# Substitutions in a nanobody directed at glycine cleavage system H protein

The target was the bacterial glycine cleavage system H protein.

Target sequence: MTTKFTPDHEYIRVEGATGIVGITQFAQEALGDIVFVELPSVGKVFKKGDEAAVVESVKAASEIYAPVSGTVTEVNDTLTGEPGLVNQDPAAAGWMFKIAIADASELDGLLDDAGYAELTK

Starting nanobody, numbered sequentially along the chain: QVQLVESGGGLVQSGDSLRLSCTASGRLFRFYTMGWYRQAPGKRRELVADIDSEGDTNYADSVKGRFTISRDNTKDTVYLQMNSLKPEDTAVYYCNARLPISIREYWGKGTQVTVSS

All structures and effects on binding were computed, and none was measured experimentally.

## CDR1 and CDR2

The predicted affinity conferred by changing binder Arg27 to Leu trailed far behind that of the starting design. In CDR1, Arg27 had formed salt bridges with target Glu38 and Glu56. Leucine cannot pair with these acids, which probably explains the loss, although the candidate could not be placed reliably on the target.

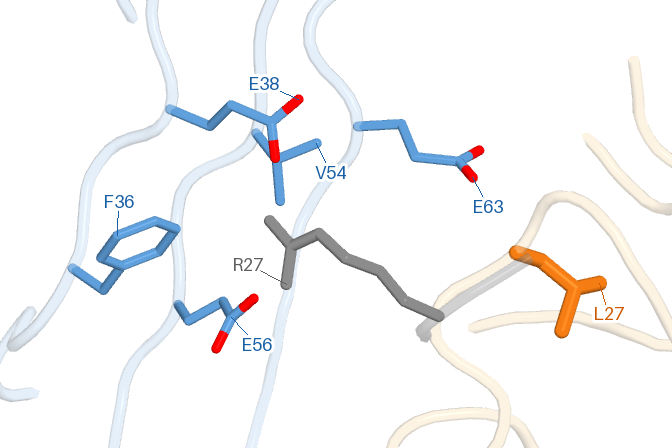
Arg27 to Leu, overlaid on the earlier pose, with the old side chain in gray, the new one in orange and target residues, including Glu38 and Glu56, in blue. In every panel, a dashed line is a polar contact in that particular model; a bond that most other predictions lack is treated as absent in the text.

The modelled interaction suffered when the substitution was Glu54 to Tyr, in CDR2. The glutamate had only grazed target Lys59, and the tyrosine candidate had no dependable pose. Lost charge attraction or added bulk may have mattered, but so marginal a contact did not settle the cause.

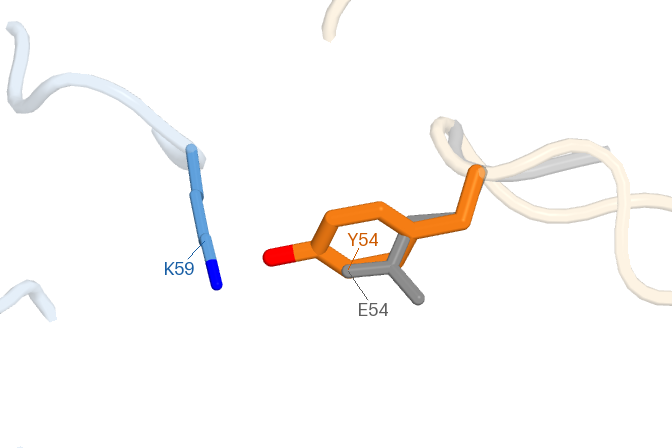
Glu54 to Tyr, with target Lys59.

Predicted binding deteriorated after the change of Leu28 to Ile in CDR1. Leu28 had rested against target Val54 and Glu63, both in strands. No trustworthy pose emerged for its isomer, which branches closer to the backbone, suggesting that shape mattered here as well as hydrophobicity.

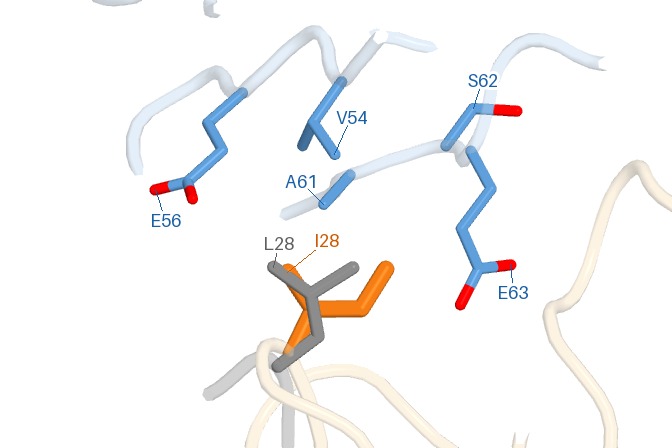
Leu28 to Ile, with target residues including Val54 and Glu63.

In essence, changing Tyr32 to Asn in CDR1 left computed binding about as it was. Tyr32 had hydrogen-bonded to target Glu63, whereas the shorter asparagine made no lasting contact. Elsewhere, binder Leu99 lost its packing against target Ser62, while binder Arg30 gained a possibly compensating salt bridge to target Glu56. The substitution was not kept.

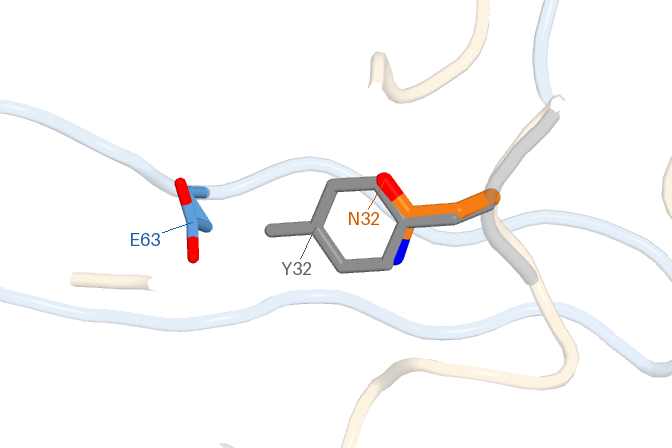
Tyr32 to Asn, with target Glu63.

## Contacts with the target's strands

Predicted affinity following the substitution of Leu99 to Ser, in CDR3, turned out lower. Leu99 had lain against target Ser62 and Glu63. A small polar serine probably could not supply that packing, though its placement was too uncertain to tell.

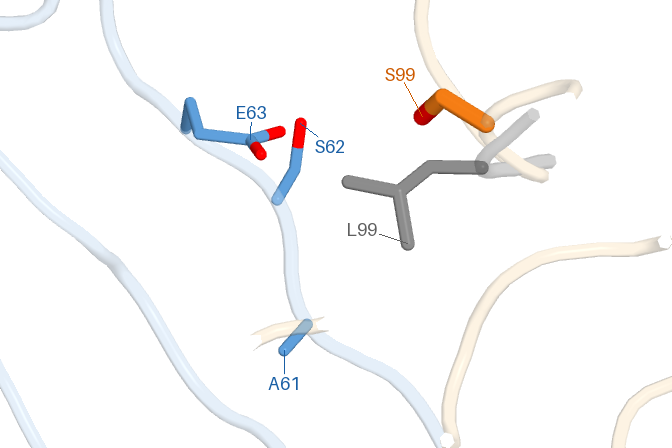
Leu99 to Ser, with target Ala61, Ser62 and Glu63.

The computed affinity conferred by Arg27 to Asn in CDR1 fell short of that of the starting design, still the best so far. No reliable pose was found. Asparagine is polar but short and neutral, so this result and the leucine one suggested that target Glu38 and Glu56 favored arginine's charge and reach.

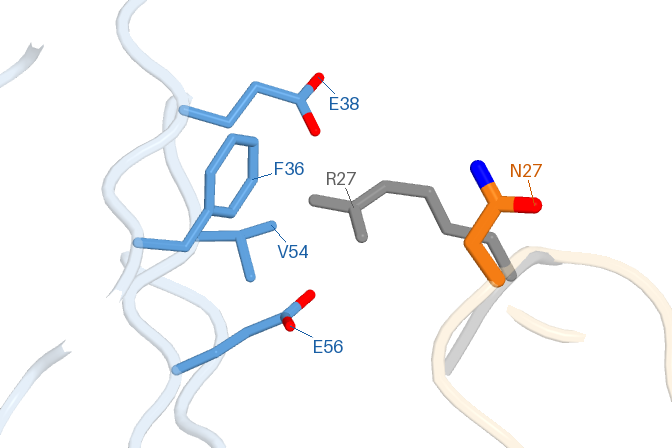
Arg27 to Asn, with target Phe36, Glu38, Val54 and Glu56.

## CDR3 from the helices to Tyr65

The modelled interaction benefited from Ile101 to Leu in CDR3. Isoleucine had packed against target His9 and the helical residues Ala27 and Ala30. Leucine kept His9 and Ala30 but exchanged Ala27 for Leu31, so branching farther from the backbone may have suited this largely nonpolar patch. The candidate became the best design so far.

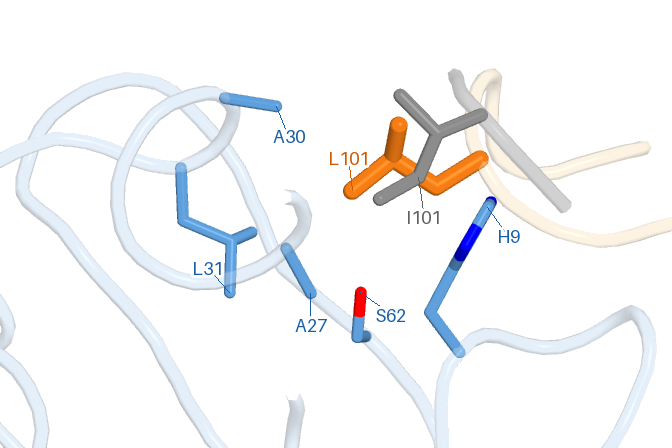
Ile101 to Leu, with target residues including His9, Ala27, Ala30 and Leu31.

Predicted binding remained comparable after Tyr106 to Arg was added in CDR3 of the Leu101 design. Tyrosine had hydrogen-bonded to target Glu63 and Tyr65. Arginine formed a salt bridge with Glu63 and both hydrogen-bonded to and packed against Tyr65, while binder Arg27 gained contact with target Phe36. The cost of desolvating and ordering a flexible charged side chain may have offset these gains, and the substitution was not kept.

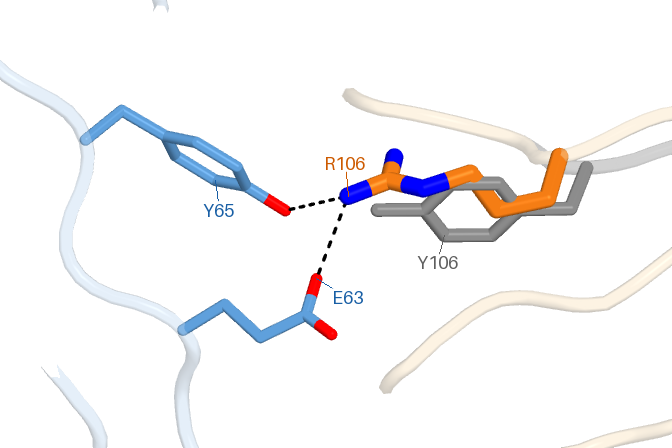
Tyr106 to Arg, with target Glu63 and Tyr65.

The effect of Tyr106 to His, at the same binder position, was to boost predicted binding. Histidine gave up the hydrogen bond to target Tyr65 but kept the one to Glu63 and also packed against that residue, perhaps because its compact polar ring fitted closely beside the acid. Binder Arg27 again reached target Phe36, although that contact had accompanied no improvement in the arginine candidate. His106 was carried forward with Leu101 as the best design so far.

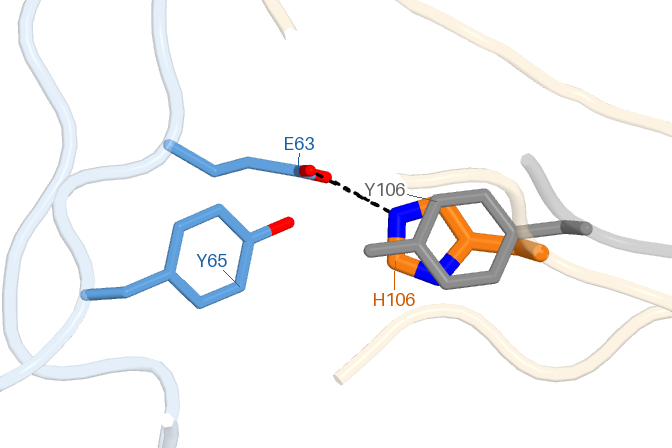
Tyr106 to His, with target Glu63 and Tyr65.

Computed affinity following Arg104 to Ser in CDR3 came out lower. Arginine had made a salt bridge with target Asp8, a hydrogen bond to the Gly49 backbone and a packing contact with Tyr65. Serine still touched Tyr65 and hydrogen-bonded to Asp8, and binder Leu99 gained contact with target Ala61. These apparently did not replace the charge pairing and the reach to Gly49.

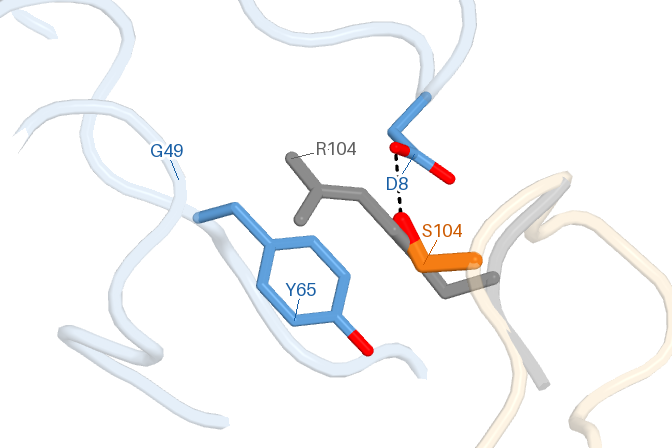
Arg104 to Ser, with target Asp8, Gly49 and Tyr65.

## The surface around target Glu56 and Glu63

The predicted affinity conferred by Leu99 to Phe in CDR3 lay far below that of the best design so far. Phenylalanine retained the contacts with target Ser62 and Glu63 and added Ala61, but binder Leu28 no longer packed against Glu63. The larger ring may have disturbed a surface shared by CDR1 and CDR3.

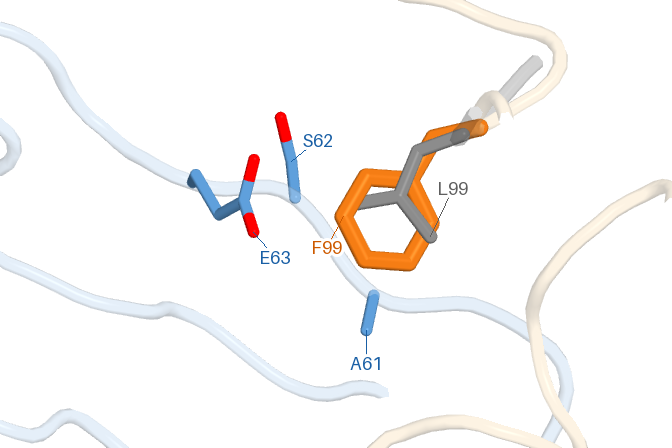
Leu99 to Phe, with target Ala61, Ser62 and Glu63.

The modelled interaction suffered greatly when Arg27 to Leu was introduced into the binder carrying Leu101 and His106. Here Arg27 had leaned on target Phe36 and formed a salt bridge with Glu56. The leucine candidate again lacked a credible pose, suggesting that hydrophobicity could not stand in for the charge even beside an aromatic residue.

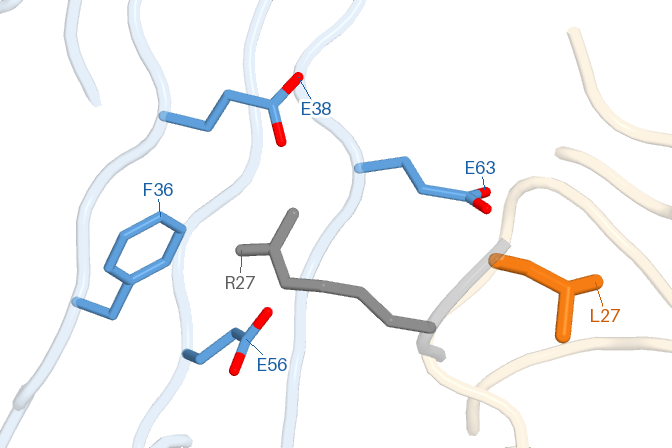
Arg27 to Leu, overlaid on the earlier pose, with target Phe36, Glu38, Glu56 and Glu63.

Predicted binding deteriorated sharply after His106 to Ile in CDR3. The hydrogen bond and packing with target Glu63 disappeared, and isoleucine made no persistent contact. A backbone hydrogen bond gained between binder Gln1 and target Glu51 did not compensate. Tyrosine, arginine and histidine can all donate a hydrogen bond to Glu63, which was probably what this position required.

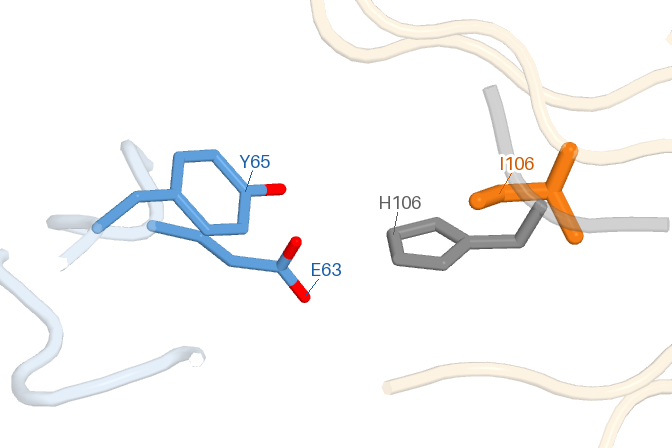
His106 to Ile, with target Glu63 and Tyr65.

What Leu28 to Phe did in CDR1 was greatly reduce computed binding. Leucine had contacted target Val54, Glu56 and Glu63; phenylalanine kept the first two but touched Ala61 instead of Glu63. Although binder Arg30 gained a salt bridge to target Glu56, the ring appeared to fit this surface less well than leucine.

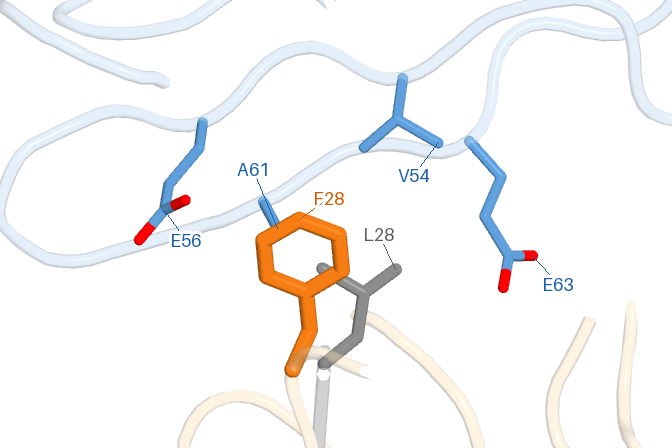
Leu28 to Phe, with target Val54, Glu56, Ala61 and Glu63.

## Around the target's Lys59 loop

Predicted affinity following Glu54 to Asp in CDR2 was essentially unchanged. Neither acid held a steady contact with the target, so shortening the side chain while preserving its charge probably altered little. The binder retained Glu54.

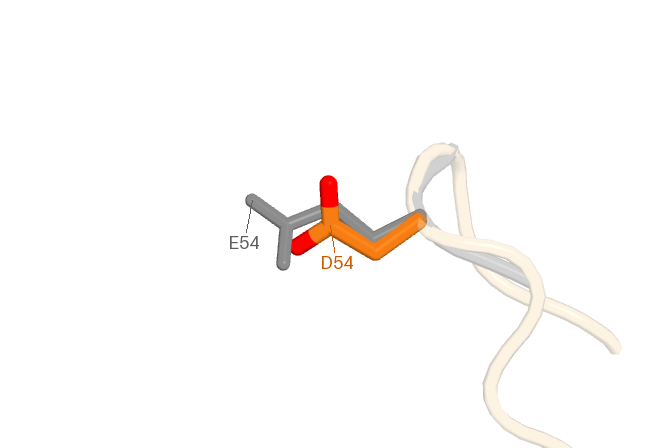
Glu54 to Asp, with no target residue near enough to be drawn.

The modelled affinity conferred by Phe31 to Asn in CDR1 trailed that of the best design so far by a wide margin. The ring had covered target Glu56, Lys59, Ala60 and Ala61, whereas asparagine reached only Ala61. Binder Arg27 also lost its contacts with target Phe36 and Glu56, suggesting that Phe31 both supplied packing and helped position CDR1.

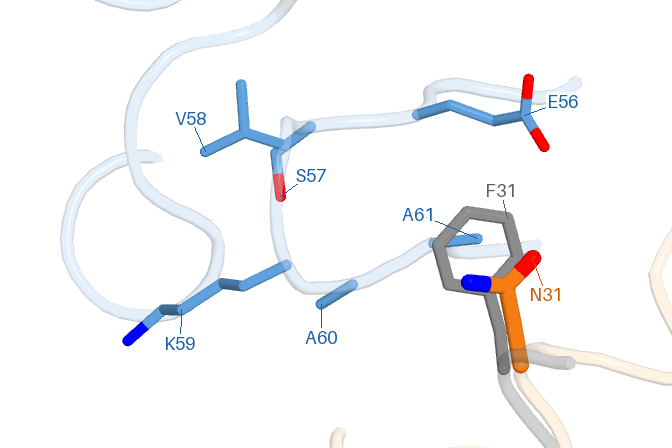
Phe31 to Asn, with target residues Glu56 through Ala61.

## CDR1 and CDR3 at target Glu63

The predicted interaction suffered heavily with Tyr32 to Lys in CDR1. Tyrosine had hydrogen-bonded to and packed against target Glu63, but lysine found no stable partner despite its complementary charge. Binder His106 also lost its hydrogen bond to Glu63, and binder Arg27 its contact with target Phe36. Since asparagine had been tolerated in the starting design, the damage may have reflected this wider disturbance, or a greater reliance on Tyr32 once His106 was present.

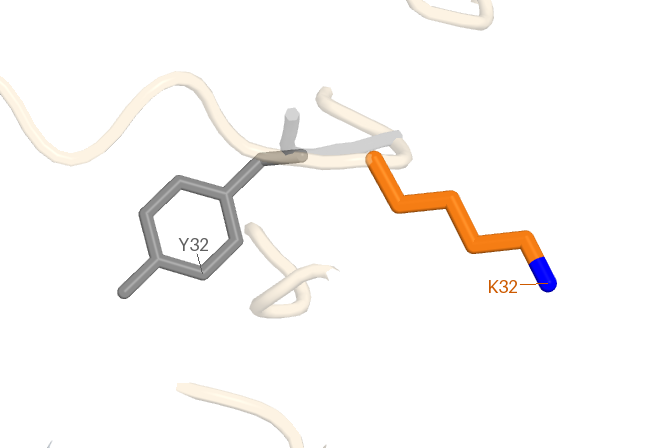
Tyr32 to Lys, with the earlier binder overlaid on the new pose and no target residue near enough to be drawn.

Computed binding deteriorated markedly after Leu28 to Thr in CDR1. Where leucine had packed against target Val54, Glu56 and Glu63, threonine only brushed these residues and Ala61. Together with the isoleucine and phenylalanine results, this pointed to a preference for leucine's particular length and shape.

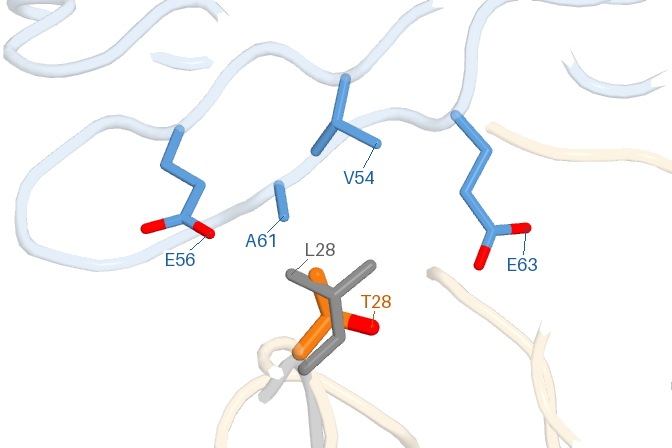
Leu28 to Thr, with target Val54, Glu56, Ala61 and Glu63.

Predicted affinity following Leu99 to Tyr in CDR3 turned out much lower. Leucine had rested on target Ser62 and Glu63, while the tyrosine candidate could not be positioned with confidence. Serine and phenylalanine had also lost ground, so the site seemed to favor a medium-sized aliphatic side chain.

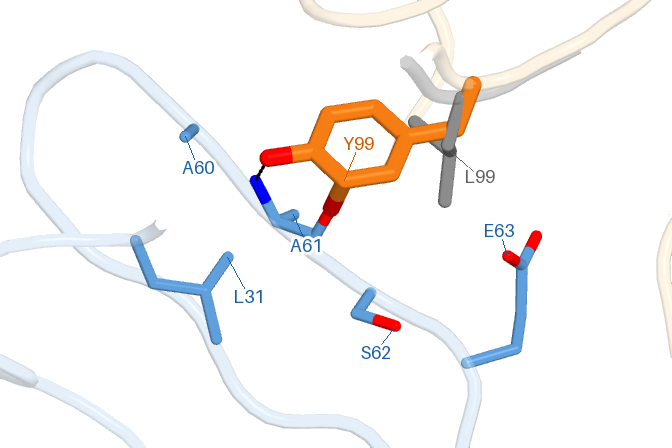
Leu99 to Tyr, with target Leu31 and Ala60 through Glu63.

## The interface as a whole

The best design overall combined Ile101 to Leu with Tyr106 to His. It was predicted to bind far better than the starting nanobody, and its interface was modelled with moderate confidence.

Final sequence: QVQLVESGGGLVQSGDSLRLSCTASGRLFRFYTMGWYRQAPGKRRELVADIDSEGDTNYADSVKGRFTISRDNTKDTVYLQMNSLKPEDTAVYYCNARLPLSIREHWGKGTQVTVSS

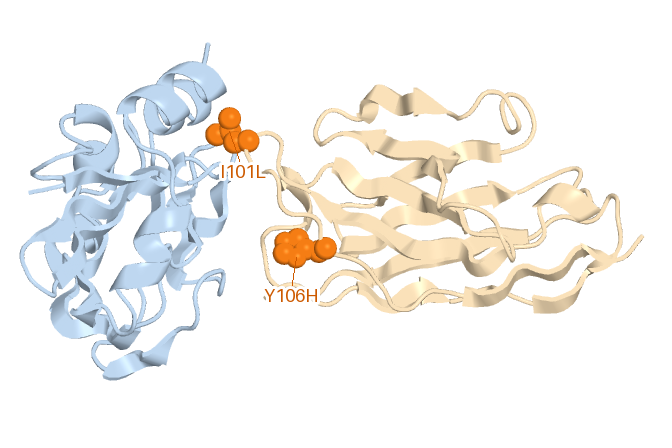
The final complex, with the target in pale blue, the binder in pale orange and the substituted Leu101 and His106 side chains as orange spheres.

In CDR1, the predictions favored a long cationic Arg27 against target Glu56 and Phe36, leucine at position 28 on the strands, and an aromatic Phe31 across the Lys59 loop. In CDR3, they favored leucine at position 99 against target Ser62 and Glu63, and at position 101 against His9, Ala30 and Leu31. Target Glu63 was best served by hydrogen-bonding rings, binder Tyr32 and His106. Target Asp8 was engaged by the positive charge of binder Arg104, supported by Ser102 and the Ile103 backbone, two positions that were not varied.

The predictions disfavored removing the binder's charge at positions 27 or 104, shrinking Phe31, changing the size or shape of Leu28 or Leu99, and placing lysine at 32, tyrosine at 54 or a purely nonpolar side chain at 106. Overall, they favored closely fitting hydrophobic residues alongside well-placed partners for the target's acids, and added bulk or an extra salt bridge did not by itself improve modelled binding.